The starting design was a 90-residue helical minibinder against an ABC-type transport auxiliary lipoprotein family protein from Roseateles.

Target: MLYAGAAALLLGACALGGKTTAAPAVFDLGPALAAERTQAPLVDLQLTEMSAPPWLATPGIAYRLVYLNEFQAQFYRDSRWLAPPAALLSERLRQKVAQGGRNAAGRTVALRLELVEFEQRFSSPTQSEVRVSLRARLGEGAGLTQVFELVKPSPSADAAGAVRAFSEASDQLLTQVLTWTALNGKP

Starting design: MKKLKLTKKEIEEVKNLVKNGLDMLPSAGGSITELAKFFSLLPLKIRIRVFEELYEIFKKNGEFTSKEEEKKLLEIIKELKKEYKEEEKK

The two are predicted to dock like this:
């Protein structure tokens, strides 16, 4: 009774205001993990910018408190990406393709990526993981399509821990995409 | 009321929880209600200390917008401590 009444009053009444907040901490995906060597491609890739759903087309770092409301996406107040996640991933993909070298005699094949998920999910205040999902399309016309997804525990249940997990997951997923293009990219 | 005694590991966990909870406040202002929801699965001992640390941060930095807000946070702490004492009797 009293607990429910007190909680209801607090839900309706309290806003924490105050002085001007400090500028947010700004994150990127950091240095790439040491690349495993990949086979030289049989064809060169033509890359376009990765697309994203509207709610990921912002520099906000997305999280969900799944133990409270799995339908509610939220964003950190004081921690942000340097650019929207799809832009960070596009730049990382370009870096990985450059590391793999060129096929001077090869034709180009289009690789299009769509960001599907890029969010942290809390199962408790101290436990979280990140989920990264991409849809890839290789080739022209009716092209080959595949979904790639990966879940990584956060080393800490906060924005900084999520960023580290996102960076690792992103490198692993983009490597999986590039391996898939090497296996399926026929001249 | 006096702060509950915590191990060094628990103190570090509380510091991290407080820092993360502050990062989760909405940009148009936060609410103690949202923080209470976020922390709802923590053991009572840890939850009490998290709110005590938040109180000290807000008091020190002048971040309460009214005496009413300050009073509400103190009441949350008081009710949690009461609940903790009742659990100790079992």
């Amino acid at each position: 009774m009293l607990y429910a009444g007190a909680a209801a009053l607090l839900l309706g009444a309290c806003a924490l205001g105050g002085k001007t907040t400090a500028a947010p901490a700004v994150f990127d995906l950091g240095p790439a993990l040491a690349a495993e060597r990949t086979q030289a491609p049989l064809v060169d890739l033509q890359l376009t910018e990765m697309s994203a759903p509207p709610w990921l087309a912002t520099p906000g770092i997305a999280y969900r408190l799944v133990y409270l409301n799995e339908f509610q996406a939220q964003f950190y107040r004081d921690s942000r990406w340097l650019a929207p996640p799809a832009a960070l991933l596009s730049e990382r993909l370009r870096q990985k393709v450059a590391q793999g070298g060129r096929n001077a005699a090869g034709r180009t094949v289009a690789l299009r990526l769509e960001l599907v998920e890029f969010e942290q999910r809390f199962s408790s205040p101290t436990q979280s993981e990140v989920r990264v999902s991409l849809r890839a399309r290789l080739g022209e016309g009716a092209g080959l399509t595949q979904v790639f997804e990966l879940v990584k525990p956060s080393p800490s249940a906060d924005a900084a821990g999520a960023v580290r997990a996102f960076s690792e997951a992103s490198d692993q997923l983009l490597t999986q995409v590039l391996t898939w293009t090497a296996l399926n990219g026929k001249p | 009321m006096k702060k509950l005694k915590l191990t060094k590991k628990e103190i570090e966990e509380v510091k991290n929880l407080v820092k993360n909870g502050l990062d989760m406040l909405p940009s148009a202002g936060g609410s103690i209600t949202e923080l209470a929801k976020f922390f709802s699965l923590l053991p009572l001992k840890i939850r009490i200390r998290v709110f005590e640390e938040l109180y000290e941060i807000f008091k020190k930095n002048g971040e309460f917008t009214s005496k009413e807000e300050e009073k509400k946070l103190l009441e949350i702490i008081k009710e949690l401590k009461k609940e903790y004492k009742e659990e100790e009797k079992k």

On binder helix 1, D23 hydrogen-bonded along target R77–S79, and M24 lay against target Y63, Y76 and F122. Binder F38, on helix 2, met target L65, F122 and P125, with binder L41 and L42 adding contacts from the following loop. All structures and binding effects described here, however plausible, were computed rather than measured. Mutations always refer to the binder, and the parent is the best design at each step.

## Mutant 1: N16R+G29P

The N16R+G29P mutant was predicted to bind better than the starting design and became the parent. Whereas N16 had made no lasting contact, R16 reached target A157 and D158 and hydrogen-bonded to the P125 and A157 backbones. Arginine suits such carbonyls and acidic surroundings. Binder P29 stayed off the target, but the pose shifted and binder F38 left target F122, so neither mutation could be credited alone.

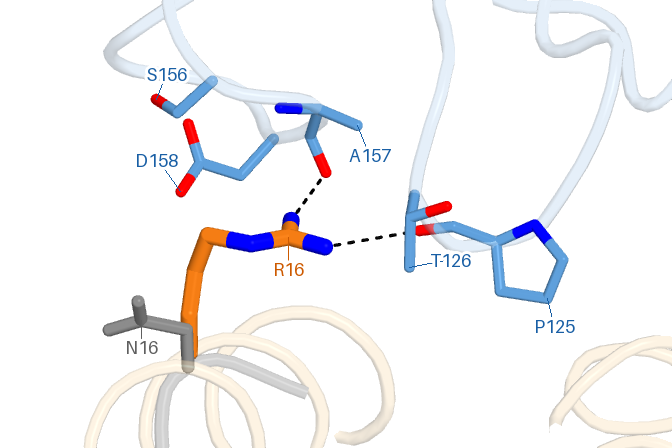
N16R (old side chain gray, new orange) beside target P125, A157 and D158 (blue). In every panel, a dashed line is a polar contact in that particular model; the text counts only contacts that most of the models share.

## Mutant 2: D23N

D23N gave a binder modelled as about as tight as the parent, which was retained. Asparagine preserved the hydrogen bonds to target R77–S79 while removing a negative charge near target D78. That repulsion apparently cost little.

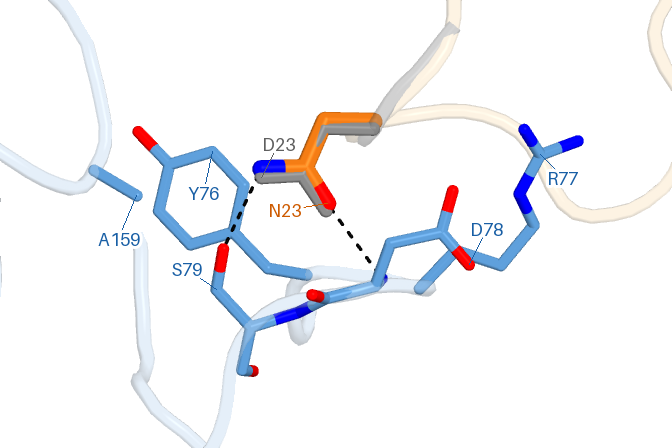
D23N beside target Y76–S79.

## Mutant 3: L41V+E63D

The predicted outcome for L41V+E63D was a draw, and the parent stayed. The shorter V41 kept target Y67 and exchanged S124 for P125, while binder D63 only grazed target K19. Binder D23 gained a backbone hydrogen bond and R16 lost its packing against target D158, changes that may have balanced out.

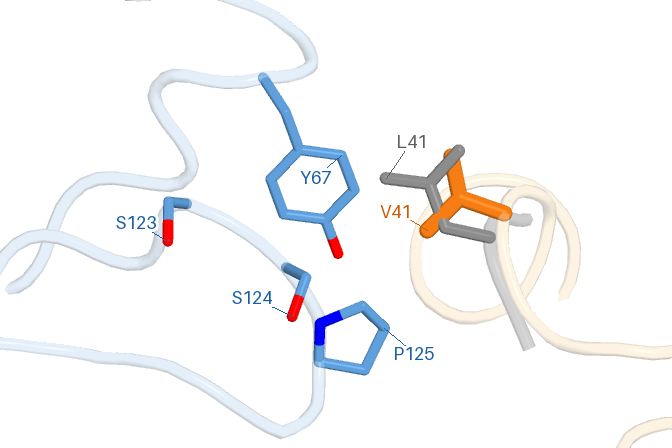
L41V with target Y67, S124 and P125.

## Mutant 4: L25Y+L74K

The L25Y+L74K mutant was expected to bind better and was carried forward. L25 had brushed target R77, whereas Y25 lightly met target Y63, L65 and Q74; position 74 remained outside the interface. Binder F38 regained target F122, binder P26 met target R77, and a backbone hydrogen bond formed at binder D23 as one broke at L22. The benefit may therefore have been indirect, arising from either mutation.

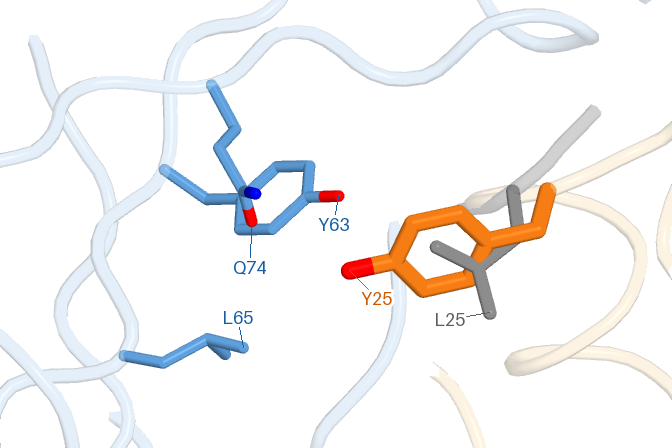
L25Y near target Y63, L65 and Q74.

## Mutant 5: D23N+E63D

D23N+E63D yielded about the same computed affinity as the parent and was not kept. N23 retained most hydrogen bonds to target R77–S79, again suggesting that charge mattered little there. Binder D63 reached target K19 without evident benefit.

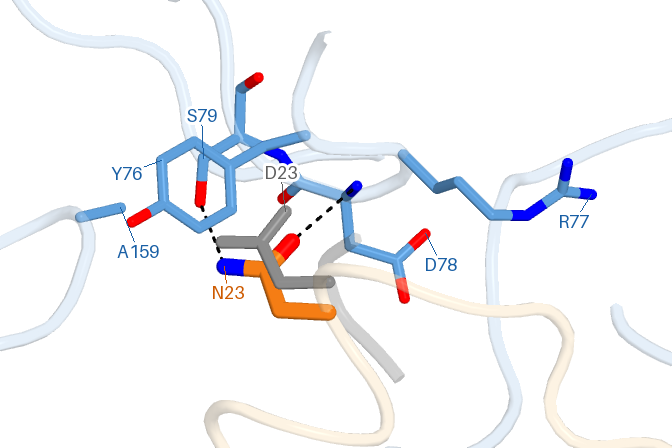
D23N alongside target R77, D78 and S79.

## Mutant 6: M24S

For M24S, the predicted result was a large loss, and the parent stood. Methionine had fitted against target Y63, Y76 and F122, whereas serine scarcely reached Y63, and binder F38 also lost target P125. A small polar side chain probably could not fill this aromatic patch as the long, flexible methionine had.

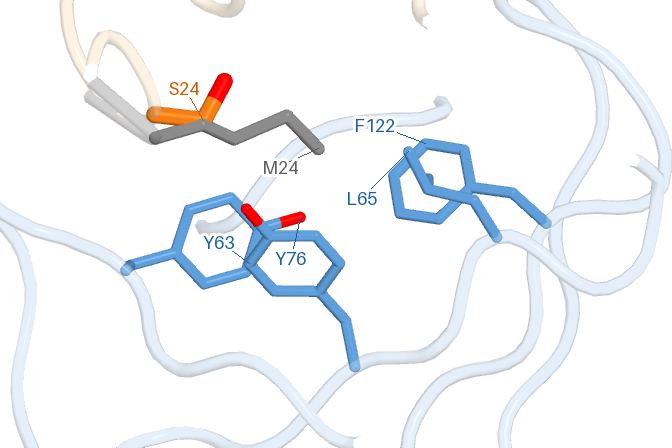
M24S among target Y63, Y76 and F122.

## Mutant 7: R16K+L17A

The R16K+L17A mutant was predicted to bind far worse and was discarded. Although still positive, K16 kept neither arginine's hydrogen bonds to the target backbone nor its salt bridge with target D158. A17 lost leucine's contact with target P125. Arginine's branched head, leucine's bulk or both seemed to matter.

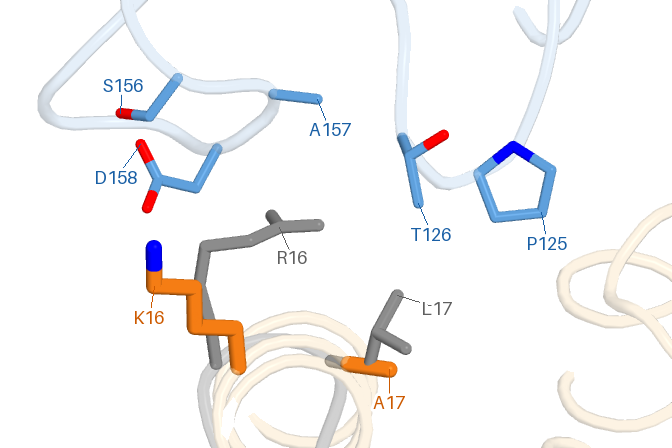
R16K+L17A beside target P125, A157 and D158.

## Mutant 8: P26Y+F38N

P26Y+F38N produced a far looser binder in the predictions and was dropped. In the parent, P26 had touched target R77 and D78, and F38 had covered target L65, F122 and P125. The mutant could not be placed reliably, so stripping that hydrophobic cover or crowding position 26 remained only possible explanations.

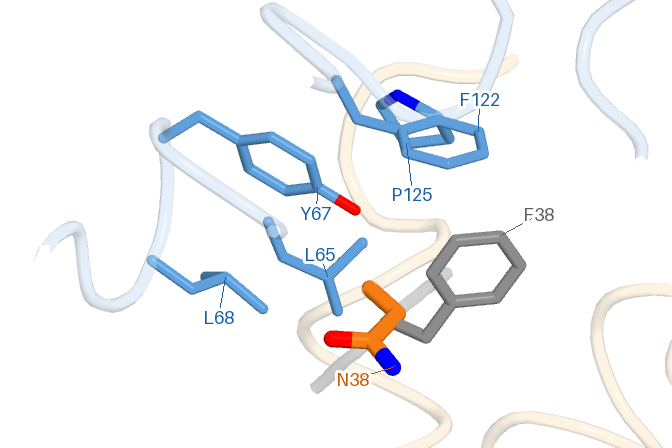
F38N with target L65, F122 and P125.

## Mutant 9: P26G

The computed outcome for P26G was a gain, making it the new parent. Glycine had less contact than proline with target R77 and D78, but binder M24 acquired a backbone-to-backbone hydrogen bond with target R77. A more flexible loop may have let the neighbouring main chain settle against the target.

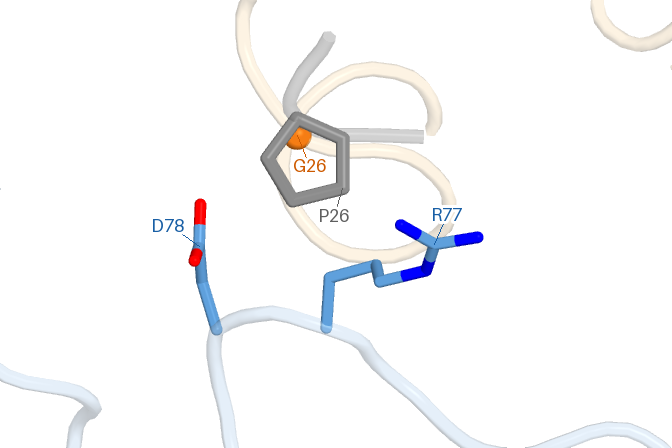
P26G next to target R77 and D78.

## Mutant 10: N20T+L41V

The N20T+L41V mutant was expected to bind about equally well, leaving the parent in place. T20 stayed against target D158 but lost the hydrogen bond to A157, and V41 again traded target S124 for P125. Binder R16 also lost its salt bridge, so neither polar interaction appeared indispensable.

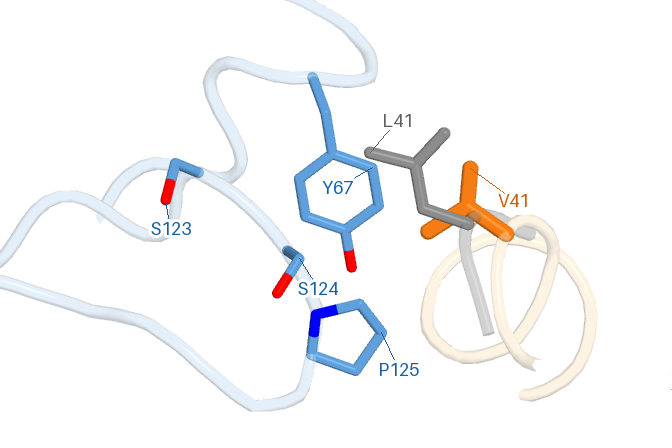
L41V near target Y67 and S123–P125.

## Mutant 11: Y25R+L41I

Y25R+L41I gave a binder modelled as looser than the parent and was set aside. R25 kept tyrosine's hydrogen bond to target Q74 and added one through its backbone to target R77, while I41 added target P125. Binder R16 lost its salt bridge, but mutant 10 had tolerated that, so the contacts did not readily explain the decline.

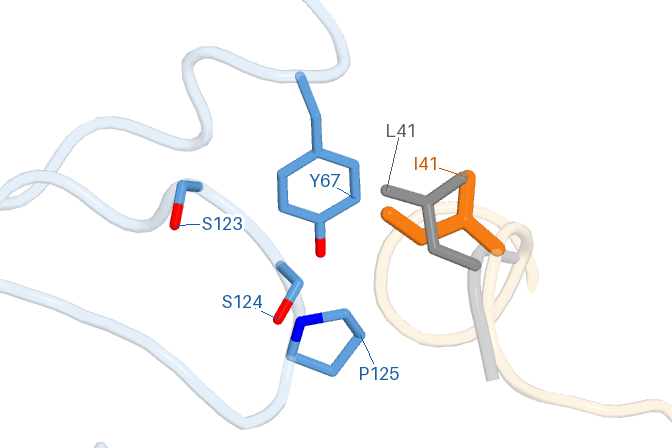
L41I with target Y67, S124 and P125.

## Mutant 12: F38I+L42K

Relative to the parent, F38I+L42K brought a large predicted loss and was not adopted. I38 held target L65 but no longer reached F122 or P125, and K42 put a charged residue against that nonpolar proline. Binder R16 also lost several interactions. Poorer hydrophobic coverage, from either mutation, was a plausible cause.

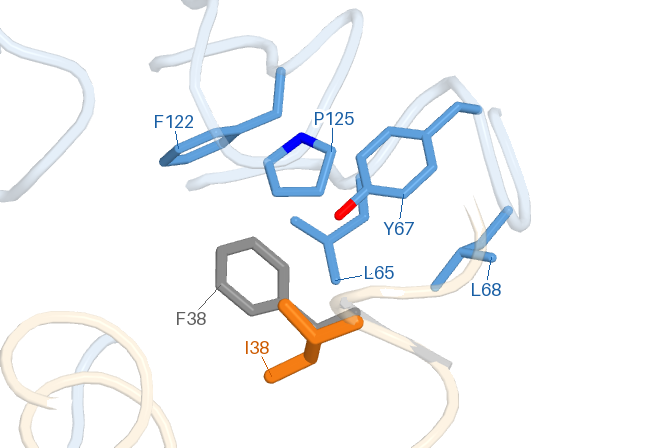
F38I beside target L65, F122 and P125.

## Mutant 13: L17I+L41I

The L17I+L41I mutant was predicted to bind much like the parent, which was kept. Residue 17 moved from target P125 to T126, while I41 picked up P125. Similar hydrophobic bulk apparently served about as well.

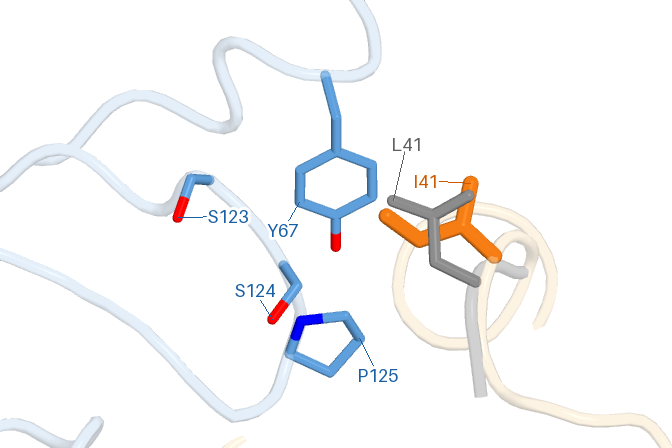
L41I alongside target Y67 and S123–P125.

## Mutant 14: K37Q

K37Q left the modelled affinity about level and was not carried forward. Both lysine and glutamine merely skimmed target Y67 and L68, consistent with a peripheral position where charge contributed little.

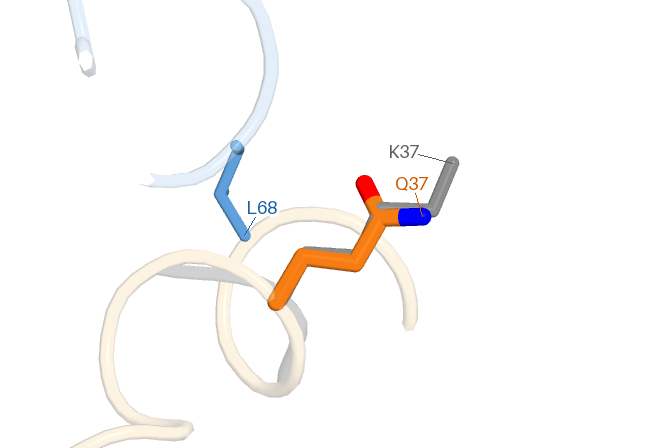
K37Q near target L68.

## Mutant 15: N20D+L22E

The computed result for N20D+L22E was a large loss, and the parent remained. D20 lost the hydrogen bond to target A157. The E22 backbone bonded to target R77, but binder M24 lost its own bond there. Because mutant 10 had tolerated losing the A157 bond, repulsion between the new carboxylates and target D158 and D78 seemed a likelier cause.

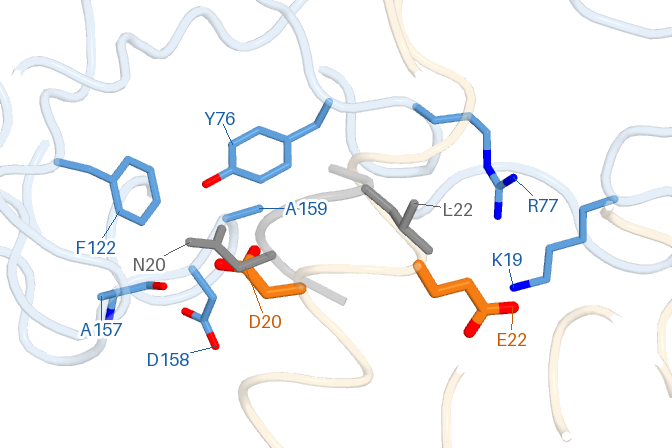
N20D+L22E with target R77, A157 and D158.

## Final design

The best design was mutant 9, carrying N16R+L25Y+P26G+G29P+L74K. It was predicted to bind far better than the starting design, through a confidently modelled interface.

Final sequence: MKKLKLTKKEIEEVKRLVKNGLDMYGSAPGSITELAKFFSLLPLKIRIRVFEELYEIFKKNGEFTSKEEEKKLKEIIKELKKEYKEEEKK

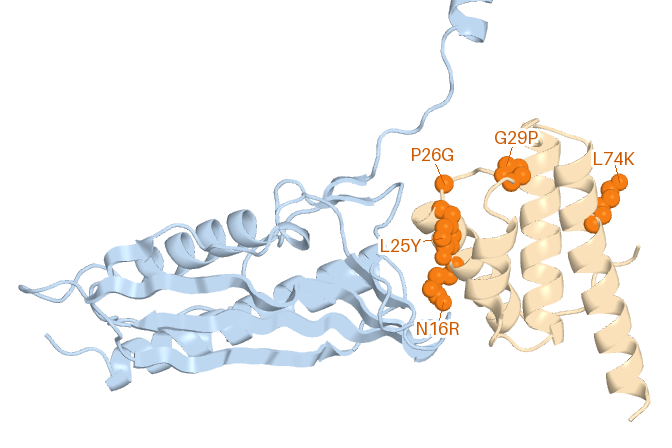
The final complex, with the target pale blue, the binder pale orange and side chains that differ from the start as orange spheres.

The predictions favored a hydrophobic centre on the binder: a long nonpolar M24 against target Y63, Y76 and F122, and an aromatic F38 over target L65, F122 and P125, flanked by aliphatic residues at 17, 41 and 42. Around it, they favored arginine at 16 facing target A157 and D158, aspartate or asparagine at 23 along target R77–S79, and glycine over proline at 26. Support for R16, Y25, F38 and the flanking residues came only from paired mutations.

Binder positions 37 and 41 tolerated modest changes. The predictions disfavored a small polar residue at 24, and paired mutations that removed R16 and L17, replaced the F38 ring, or placed acids at 20 and 22 near the target's aspartates.